# Tuning a nanobody against a bacterial nucleotidyltransferase

The target, a bacterial nucleotidyltransferase: MNMPYGLLERDLEHILAAVKSLPEISQLVLFGSRAKGNFKTGSDVDLAIKGAEVNYETALKLAEILNEEKPLPYFFDVVHYEGVTEPRLIEHIDRVGVVLYSKDALRK

The starting nanobody, numbered sequentially like the target: QLQLVESGGGLVQAGGSMRLSCAASGSYVGGLMGWHRQAPGKQRELVAAIIFILPDYDDSVKGRFTISRDNTKNTVYLQMNSLKVEDTAVYYCARGDPQSNEYDYWGQGTQVTVSS

Computed backbone of the complex, before any changes:
Amino acid sequence: MNMPYGLLERDLEHILAAVKSLPEISQLVLFGSRAKGNFKTGSDVDLAIKGAEVNYETALKLAEILNEEKPLPYFFDVVHYEGVTEPRLIEHIDRVGVVLYSKDALRK
Amino acid sequence: QLQLVESGGGLVQAGGSMRLSCAASGSYVGGLMGWHRQAPGKQRELVAAIIFILPDYDDSVKGRFTISRDNTKNTVYLQMNSLKVEDTAVYYCARGDPQSNEYDYWGQGTQVTVSS
């Protein structure tokens, strides 16, 4: 139950269920203040999604599920990693990102 | 920088159980952690992996082995039940990058020997 990044284990269960409902998502990455460990009460949950079939609509749909359908007390900001063009954001996600989900952890 | 130290190996009879531990020193390892094994004359193989709370297993150990993580102790475990002689190997804990699936930090290994 005691999970890092200001999330509970049950929160992550809901997040993972939402991600798995969108099978094109191959990875989910937490970034931003929660990943850095300097978040405040009320900080957004910043998520990046990866996958060959992932697009902008995928990110919008996941954000809708997390913010409006799941019983979660956070605001989720979801970006499509492969569509990010801002170099500083790419570097931030790559440097501090914490992978919360990968579709095939045993694949090499 | 990051150090991984395995413990818990030893000699066990077939059908028995054993729990391996992998203590990570320094900062929390939030990436992919895996247990690999290498039997004499064979290639090293990944048998269990965990990302955060989500485990995955090779078919050869599924249902018998359980990987888990205790974040308060910065430690990853491998519970091995119903052990078979073919499970005999040196077991390594490793940290990987789930984006590349490459393992870049390795422990020294712990021997597990399953006798008939």

Every structure and every effect described here is a computer prediction, with no laboratory measurement behind it.

## CDR2 and the target's hydrophobic surface

Variant 1, F52M + Q99N, is predicted to bind better than the starting design. In CDR2, F52 lies against target M3, P4, Y5, L12 and L100, whereas methionine keeps only L100. In CDR3, Q99 hydrogen-bonds to target K50, which the shorter asparagine only grazes. Binder I51 also loses target A105. These losses do not explain the gain, and neither swap can be credited alone. Both are carried forward in the running best.

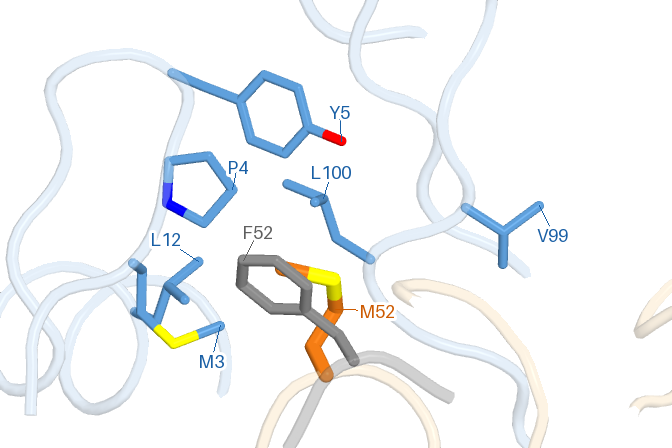
F52M among target M3, P4, Y5, L12 and L100, with the old side chain in gray, the new one in orange and target residues in blue. Dashes in these pictures mark polar contacts in a single prediction; the discussion ignores those that don't recur across predictions.

Variant 2, I53L + P98M, is strongly disfavored by the calculation. In the running best, I53 of CDR2 nestles against target M3 and the helix residues E9, L12, E13 and L16, while P98 of CDR3 rests on target V99. The variant cannot be placed reliably on the target. Moving the branch at 53 or removing the rigid proline could each be responsible.

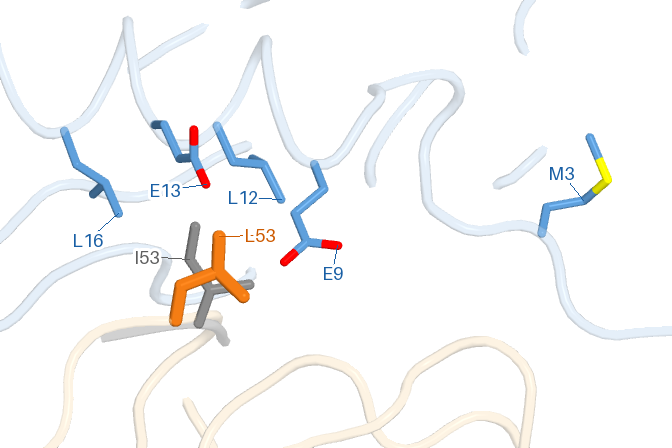
I53L beside target M3, E9, L12, E13 and L16.

Variant 3 makes the single swap I53M, and predicted binding is much weaker. No dependable pose emerges, and this time position 53 alone is responsible. Methionine is hydrophobic too, but longer, unbranched and more flexible, which suggests that the patch on the target helix selects for shape as well as hydrophobicity.

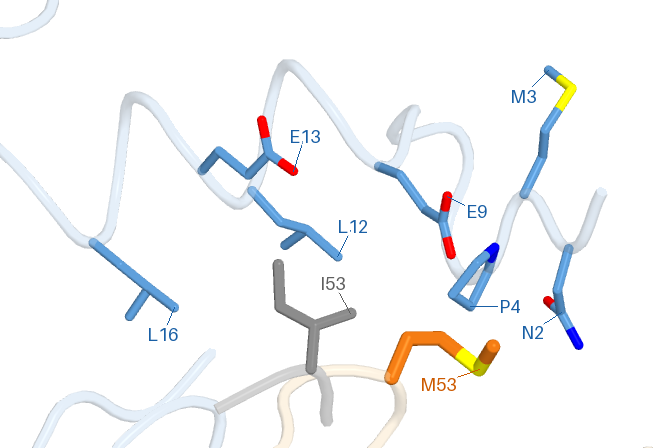
I53M with target M3, P4, E9, L12, E13 and L16.

Variant 4, I51L in CDR2, is expected to enhance affinity. Isoleucine touches target V99 and S102, while leucine lies along L100, Y101 and S102 of the same strand. The two side chains are the same size, so branching one carbon farther from the backbone probably gives a better fit against target L100 and Y101. The swap joins F52M + Q99N in the running best.

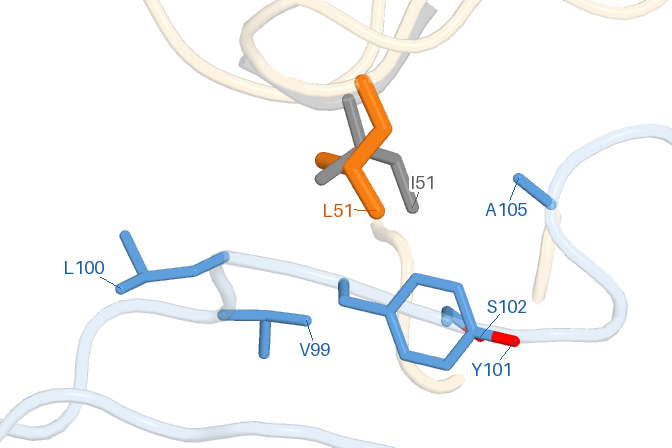
I51L alongside target V99, L100, Y101, S102 and A105.

## Around the target's last strand and C-terminal tail

Variant 5, L54V + N101T, is predicted to be tolerated, with no clear gain or loss. In CDR2, L54 contacts target L16, K20 and Y101, but the smaller valine only skims the first two. In CDR3, N101 touches target A105 and hydrogen-bonds to the backbone of R107, whereas threonine just brushes target Q27 and V99. The pose shifts, and binder P98 trades packing on target V99 for a backbone hydrogen bond with it, perhaps offsetting the losses. Neither swap is kept.

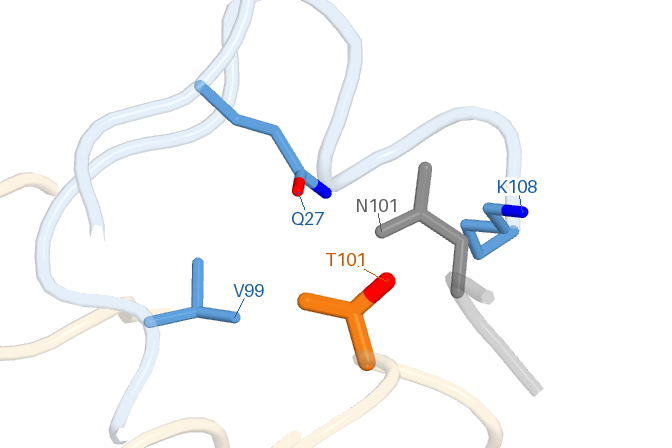
N101T near target Q27, V99 and K108, with the old binder laid onto the new pose.

Variant 6, D56M in CDR2, is predicted to bind worse. Aspartate sits against L106 in the target's tail, and methionine reaches both A105 and L106. The contacts do not account for the decline, although a small charged group may suit this site better than a long nonpolar one.

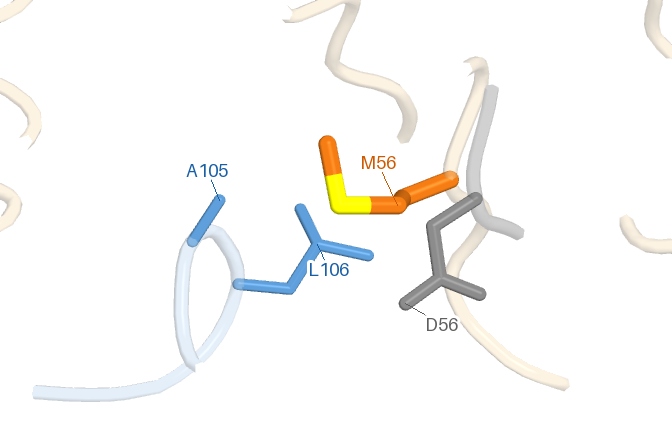
D56M next to target A105 and L106.

With variant 7, D56I + P98V, predicted binding is weaker. Isoleucine gives up the aspartate's contact with target L106 and scarcely reaches A105. Valine preserves the packing on target V99, but the hydrogen bond from the binder backbone at 98 to target Q27 disappears. Either loss could matter.

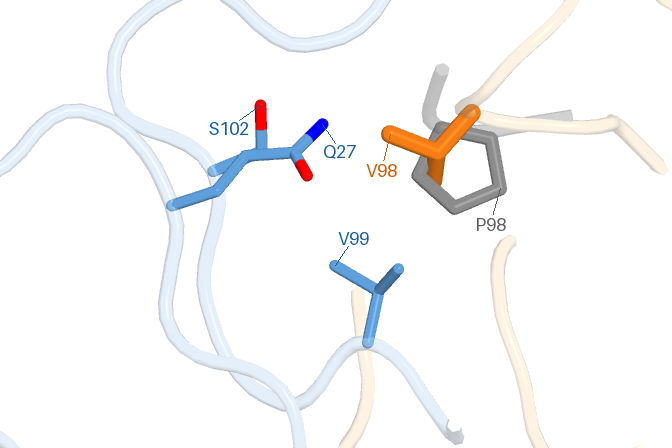
P98V with target Q27, V99 and S102.

Variant 8, A49K in CDR2, is disfavored by the calculation. Alanine hardly meets target L106, while lysine leans on it and hydrogen-bonds to the backbone of target A105 and R107. The added contacts leave the result unexplained. Possibly they fail to repay the cost of ordering a flexible, charged side chain and removing its water.

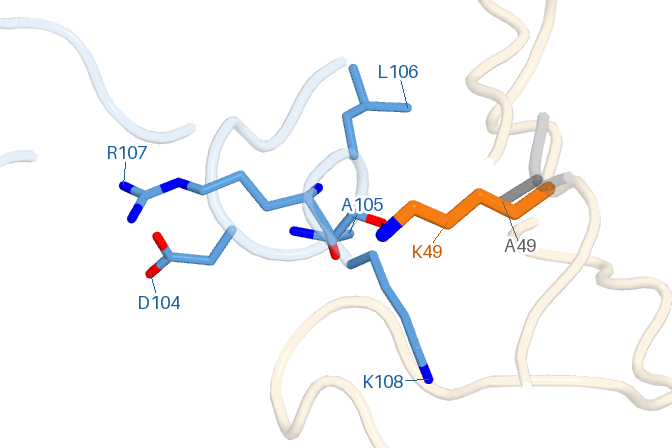
A49K beside the target stretch from D104 to K108.

## The middle of CDR2 and its neighbors

Variant 9, L32I + L51S, is predicted to be very damaging. L32 of CDR1 makes only glancing contact with target A105, whereas L51 covers target L100, Y101 and S102. The variant has no trustworthy pose. Putting a small polar serine in place of leucine is the likelier cause, though the pair does not isolate it.

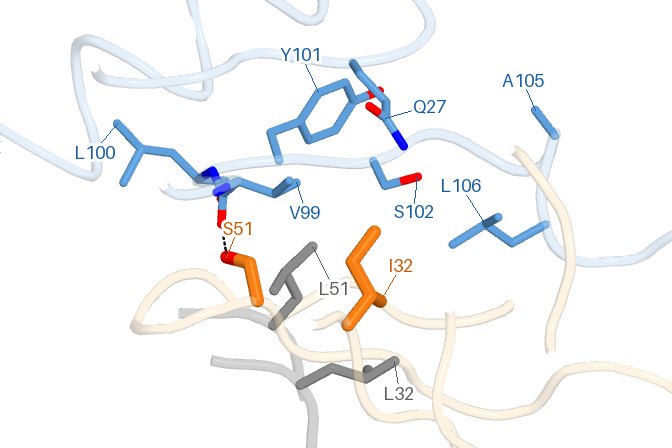
L32I + L51S with target residues including L100, Y101, S102 and A105.

Variant 10, L51M + I53Y, is expected to reduce affinity sharply. It replaces both the leucine on the target strand and the isoleucine on the target helix, and the calculation settles on no convincing complex. Tyrosine may be too bulky for the space around target L12, while methionine at 51 cannot be judged separately.

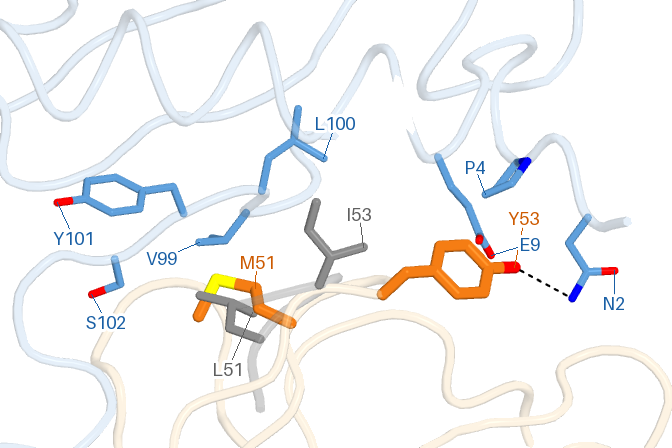
L51M + I53Y with target P4, E9 and V99 through S102.

For variant 11, I53V + D56L, predicted binding is far weaker, and the nanobody's placement becomes uncertain. Valine keeps isoleucine's branching but lacks one carbon, so it may underfill the site on the target helix. Leucine also removes the charge beside target L106, and the earlier D56M result suggests that this could contribute.

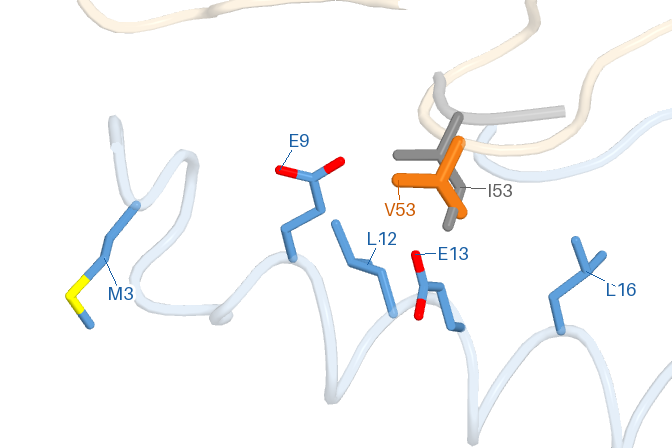
I53V among target M3, E9, L12, E13 and L16.

## CDR3 at the target strand

Variant 12, S100T + N101V, is strongly favored by the calculation. Binder position 100 has no stable contact with the target as either serine or threonine. At 101, the asparagine's contacts with target A105 and R107 give way to valine packing on target V99, a natural hydrophobic partner.

The neighbors change too. Binder P98 exchanges its packing on target V99 for a backbone-to-backbone hydrogen bond, and binder N99 gains hydrogen bonds to the backbone of target D94 and G97. The gain plausibly comes from seating the whole loop better, since the P98 bond also appears in variant 5 without a net benefit. Neither swap is tested alone, and both enter the running best.

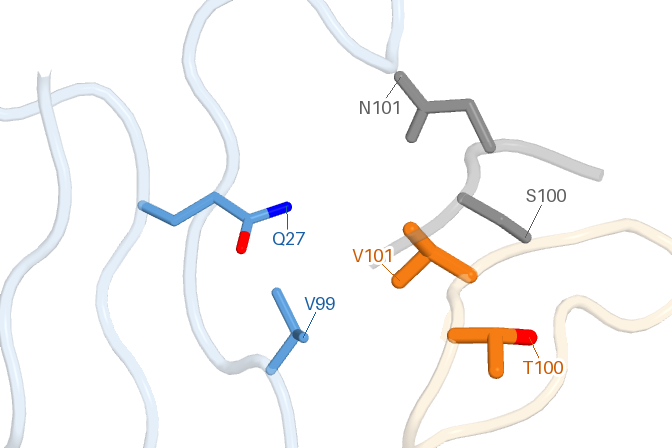
S100T + N101V near target Q27 and V99, with the old binder laid onto the new pose.

## Across the helix, strand and tail

Variant 13, L51T + I53E, is predicted to bind much worse than this running best. L51 now rests on target L100 and Y101, and I53 retains its place on the helix. With polar residues at both positions, no reliable pose is found. Threonine offers less nonpolar surface, and glutamate would bring a negative charge close to target E9 and E13, so poorer packing and repulsion may both play a part.

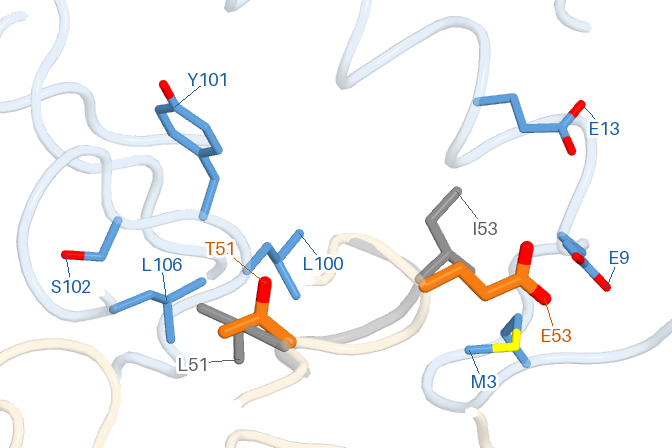
L51T + I53E laid onto the earlier design's pose, with target M3, E9, E13, L100 and Y101.

Variant 14, L51I + N99L, is heavily disfavored by the calculation. Restored to isoleucine, residue 51 touches target S102 and A105 instead of L100 and Y101. Leucine at 99 meets target V99 but has no amide to hydrogen-bond with D94 and G97. As the pose shifts, binder P98 reverts from hydrogen bonding to packing, M52 loses target L12, and framework L46 loses target K108. Together the swaps appear to undo much of the arrangement reached in variant 12.

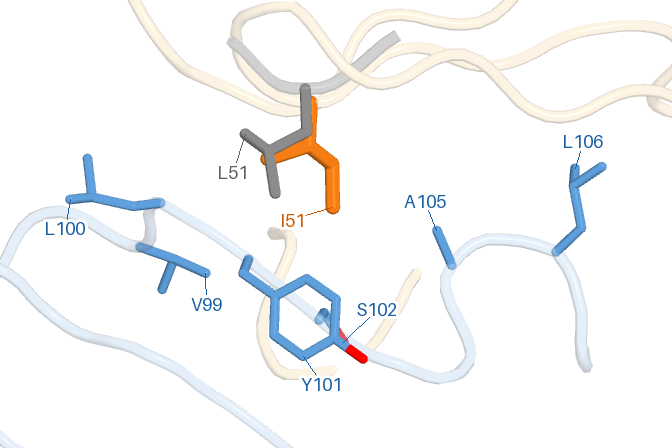
L51I with target V99 through S102, A105 and L106.

Variant 15, I53W, is expected to cause a large drop in affinity. Tryptophan keeps target E9 and L12 but loses M3, E13 and L16, and the neighboring binder M52 also parts from target L12. The bigger side chain thus reaches less of the patch, probably because its broad, rigid ring cannot settle where isoleucine does.

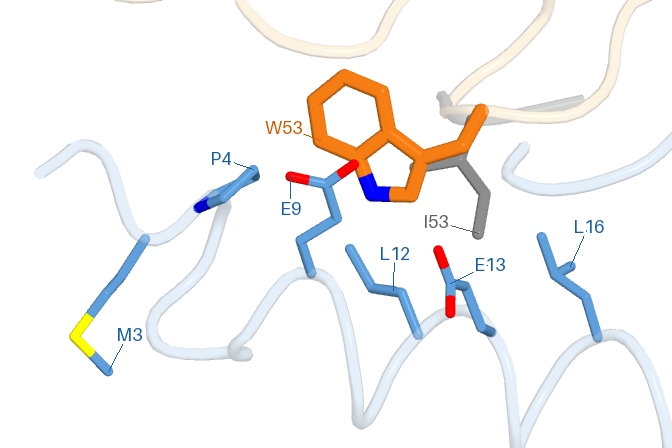
I53W with target M3, P4, E9, L12, E13 and L16.

Variant 16, L32K + I53L, is predicted to be damaging. Where L32 only grazes target L106, lysine hydrogen-bonds to the backbone of target A105. Leucine at 53 holds the helix contacts but misses target M3. Elsewhere, binder L54 gains target L16 and binder L46 loses target K108. Unlike variant 2, which also contains I53L, this one keeps a pose, but both the partner swap and the background differ, so leucine's own cost remains unknown.

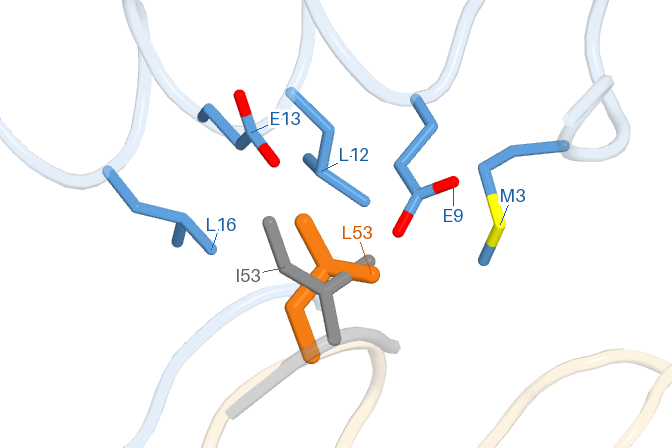
I53L shown with target M3 and helix residues E9, L12, E13 and L16.

In variant 17, L54Q + D56M, predicted binding is much weaker. Glutamine retains the leucine's contact with target Y101 and adds a hydrogen bond to the backbone of target S102. In the running best, D56 lies against target L106 and R107 and forms a salt bridge with the arginine. Methionine touches A105 and L106 but cannot pair with that charge. The pose shifts, and target V99 loses both its hydrogen bond with binder P98 and its contact with binder V101. The missing salt bridge is a plausible contributor, although L54Q may share the blame.

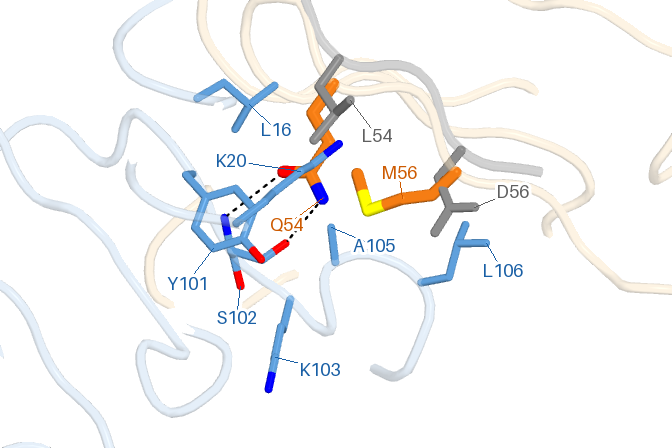
L54Q + D56M with target L16, K20, Y101, S102, A105 and L106.

Variant 18, L51W + N99W, is predicted to bind far worse. It replaces the leucine on target L100 and Y101 and the asparagine bonded to target D94 and G97, and no credible pose results. Crowding by tryptophan at either site is a reasonable guess.

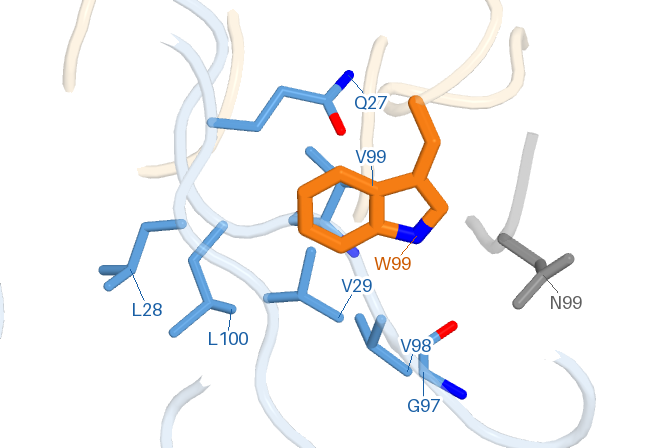
N99W laid onto the earlier design's pose, near target Q27 and G97 through L100.

Variant 19, V29F in the binder's CDR1, leaves predicted binding essentially unchanged. Neither valine nor phenylalanine contacts the target consistently, which probably explains why the extra bulk is tolerated. Binder L54 picks up target L16 with no evident benefit, and the swap is not kept.

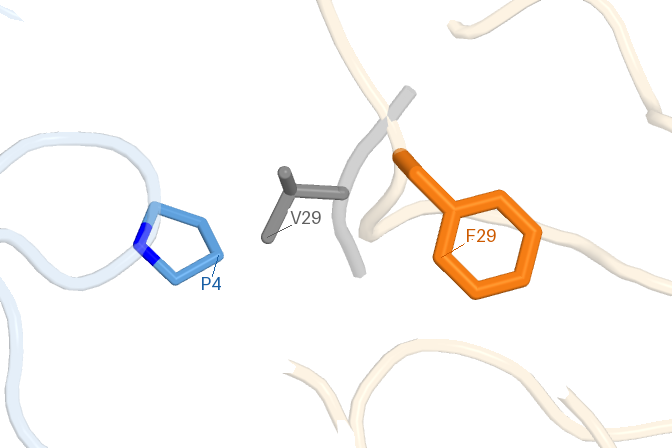
V29F shown with target P4.

## What the target asks of a binder

The overall best is variant 12, which carries I51L + F52M + Q99N + S100T + N101V relative to the start. It is predicted to bind far better than the starting nanobody, and its interface is modelled with confidence.

Its sequence: QLQLVESGGGLVQAGGSMRLSCAASGSYVGGLMGWHRQAPGKQRELVAAILMILPDYDDSVKGRFTISRDNTKNTVYLQMNSLKVEDTAVYYCARGDPNTVEYDYWGQGTQVTVSS

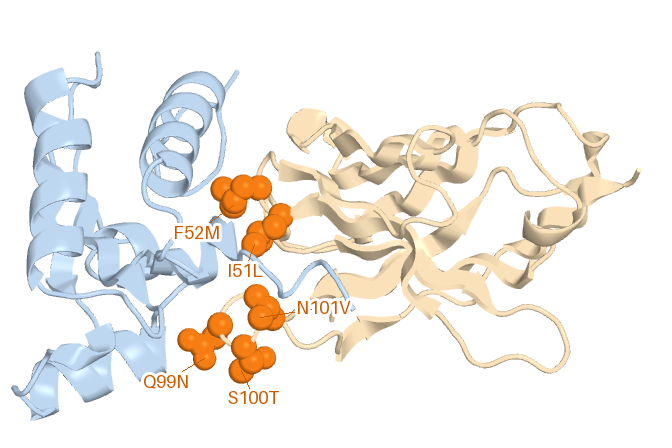
The whole final complex, with the target in pale blue, the binder in pale orange and the side chains that differ from the start as orange spheres.

In CDR2, the predictions favor medium-sized hydrophobic side chains of particular shapes. Position 53 prefers isoleucine, spanning target M3 and the helix face of E9, L12, E13 and L16. Position 51 prefers leucine, against target L100 and Y101. Between them, binder M52 touches target P4, L12 and L100, although its benefit is seen only together with Q99N. Binder L54 rests on target Y101 and seems less demanding, since valine is tolerated alongside N101T.

At the target's tail, the predictions favor keeping binder D56, whose negative charge pairs with target R107. The nanobody framework also approaches here, with L46 on target K108 and K62 close to target R107, a meeting of like charges that no variant tests.

In CDR3, the favored arrangement combines hydrogen bonds to the target backbone with a small hydrophobic contact. Binder P98 bonds through its own backbone to target V99, the short amide side chain of binder N99 reaches target D94 and G97, and binder V101 covers target V99. Binder T100 accompanies this arrangement without a steady contact of its own.

The predictions argue against methionine or tryptophan at 53 and against methionine at 56 or lysine at 49, each disfavored as a single swap. On the weaker evidence of paired swaps, they also discourage the other replacements tried at 53 and 56, small polar or very bulky residues at 51, loss of the proline at 98, and large hydrophobic residues at 99. An extra contact is not enough to recommend a swap: several variants gain a hydrogen bond and are still predicted to bind worse.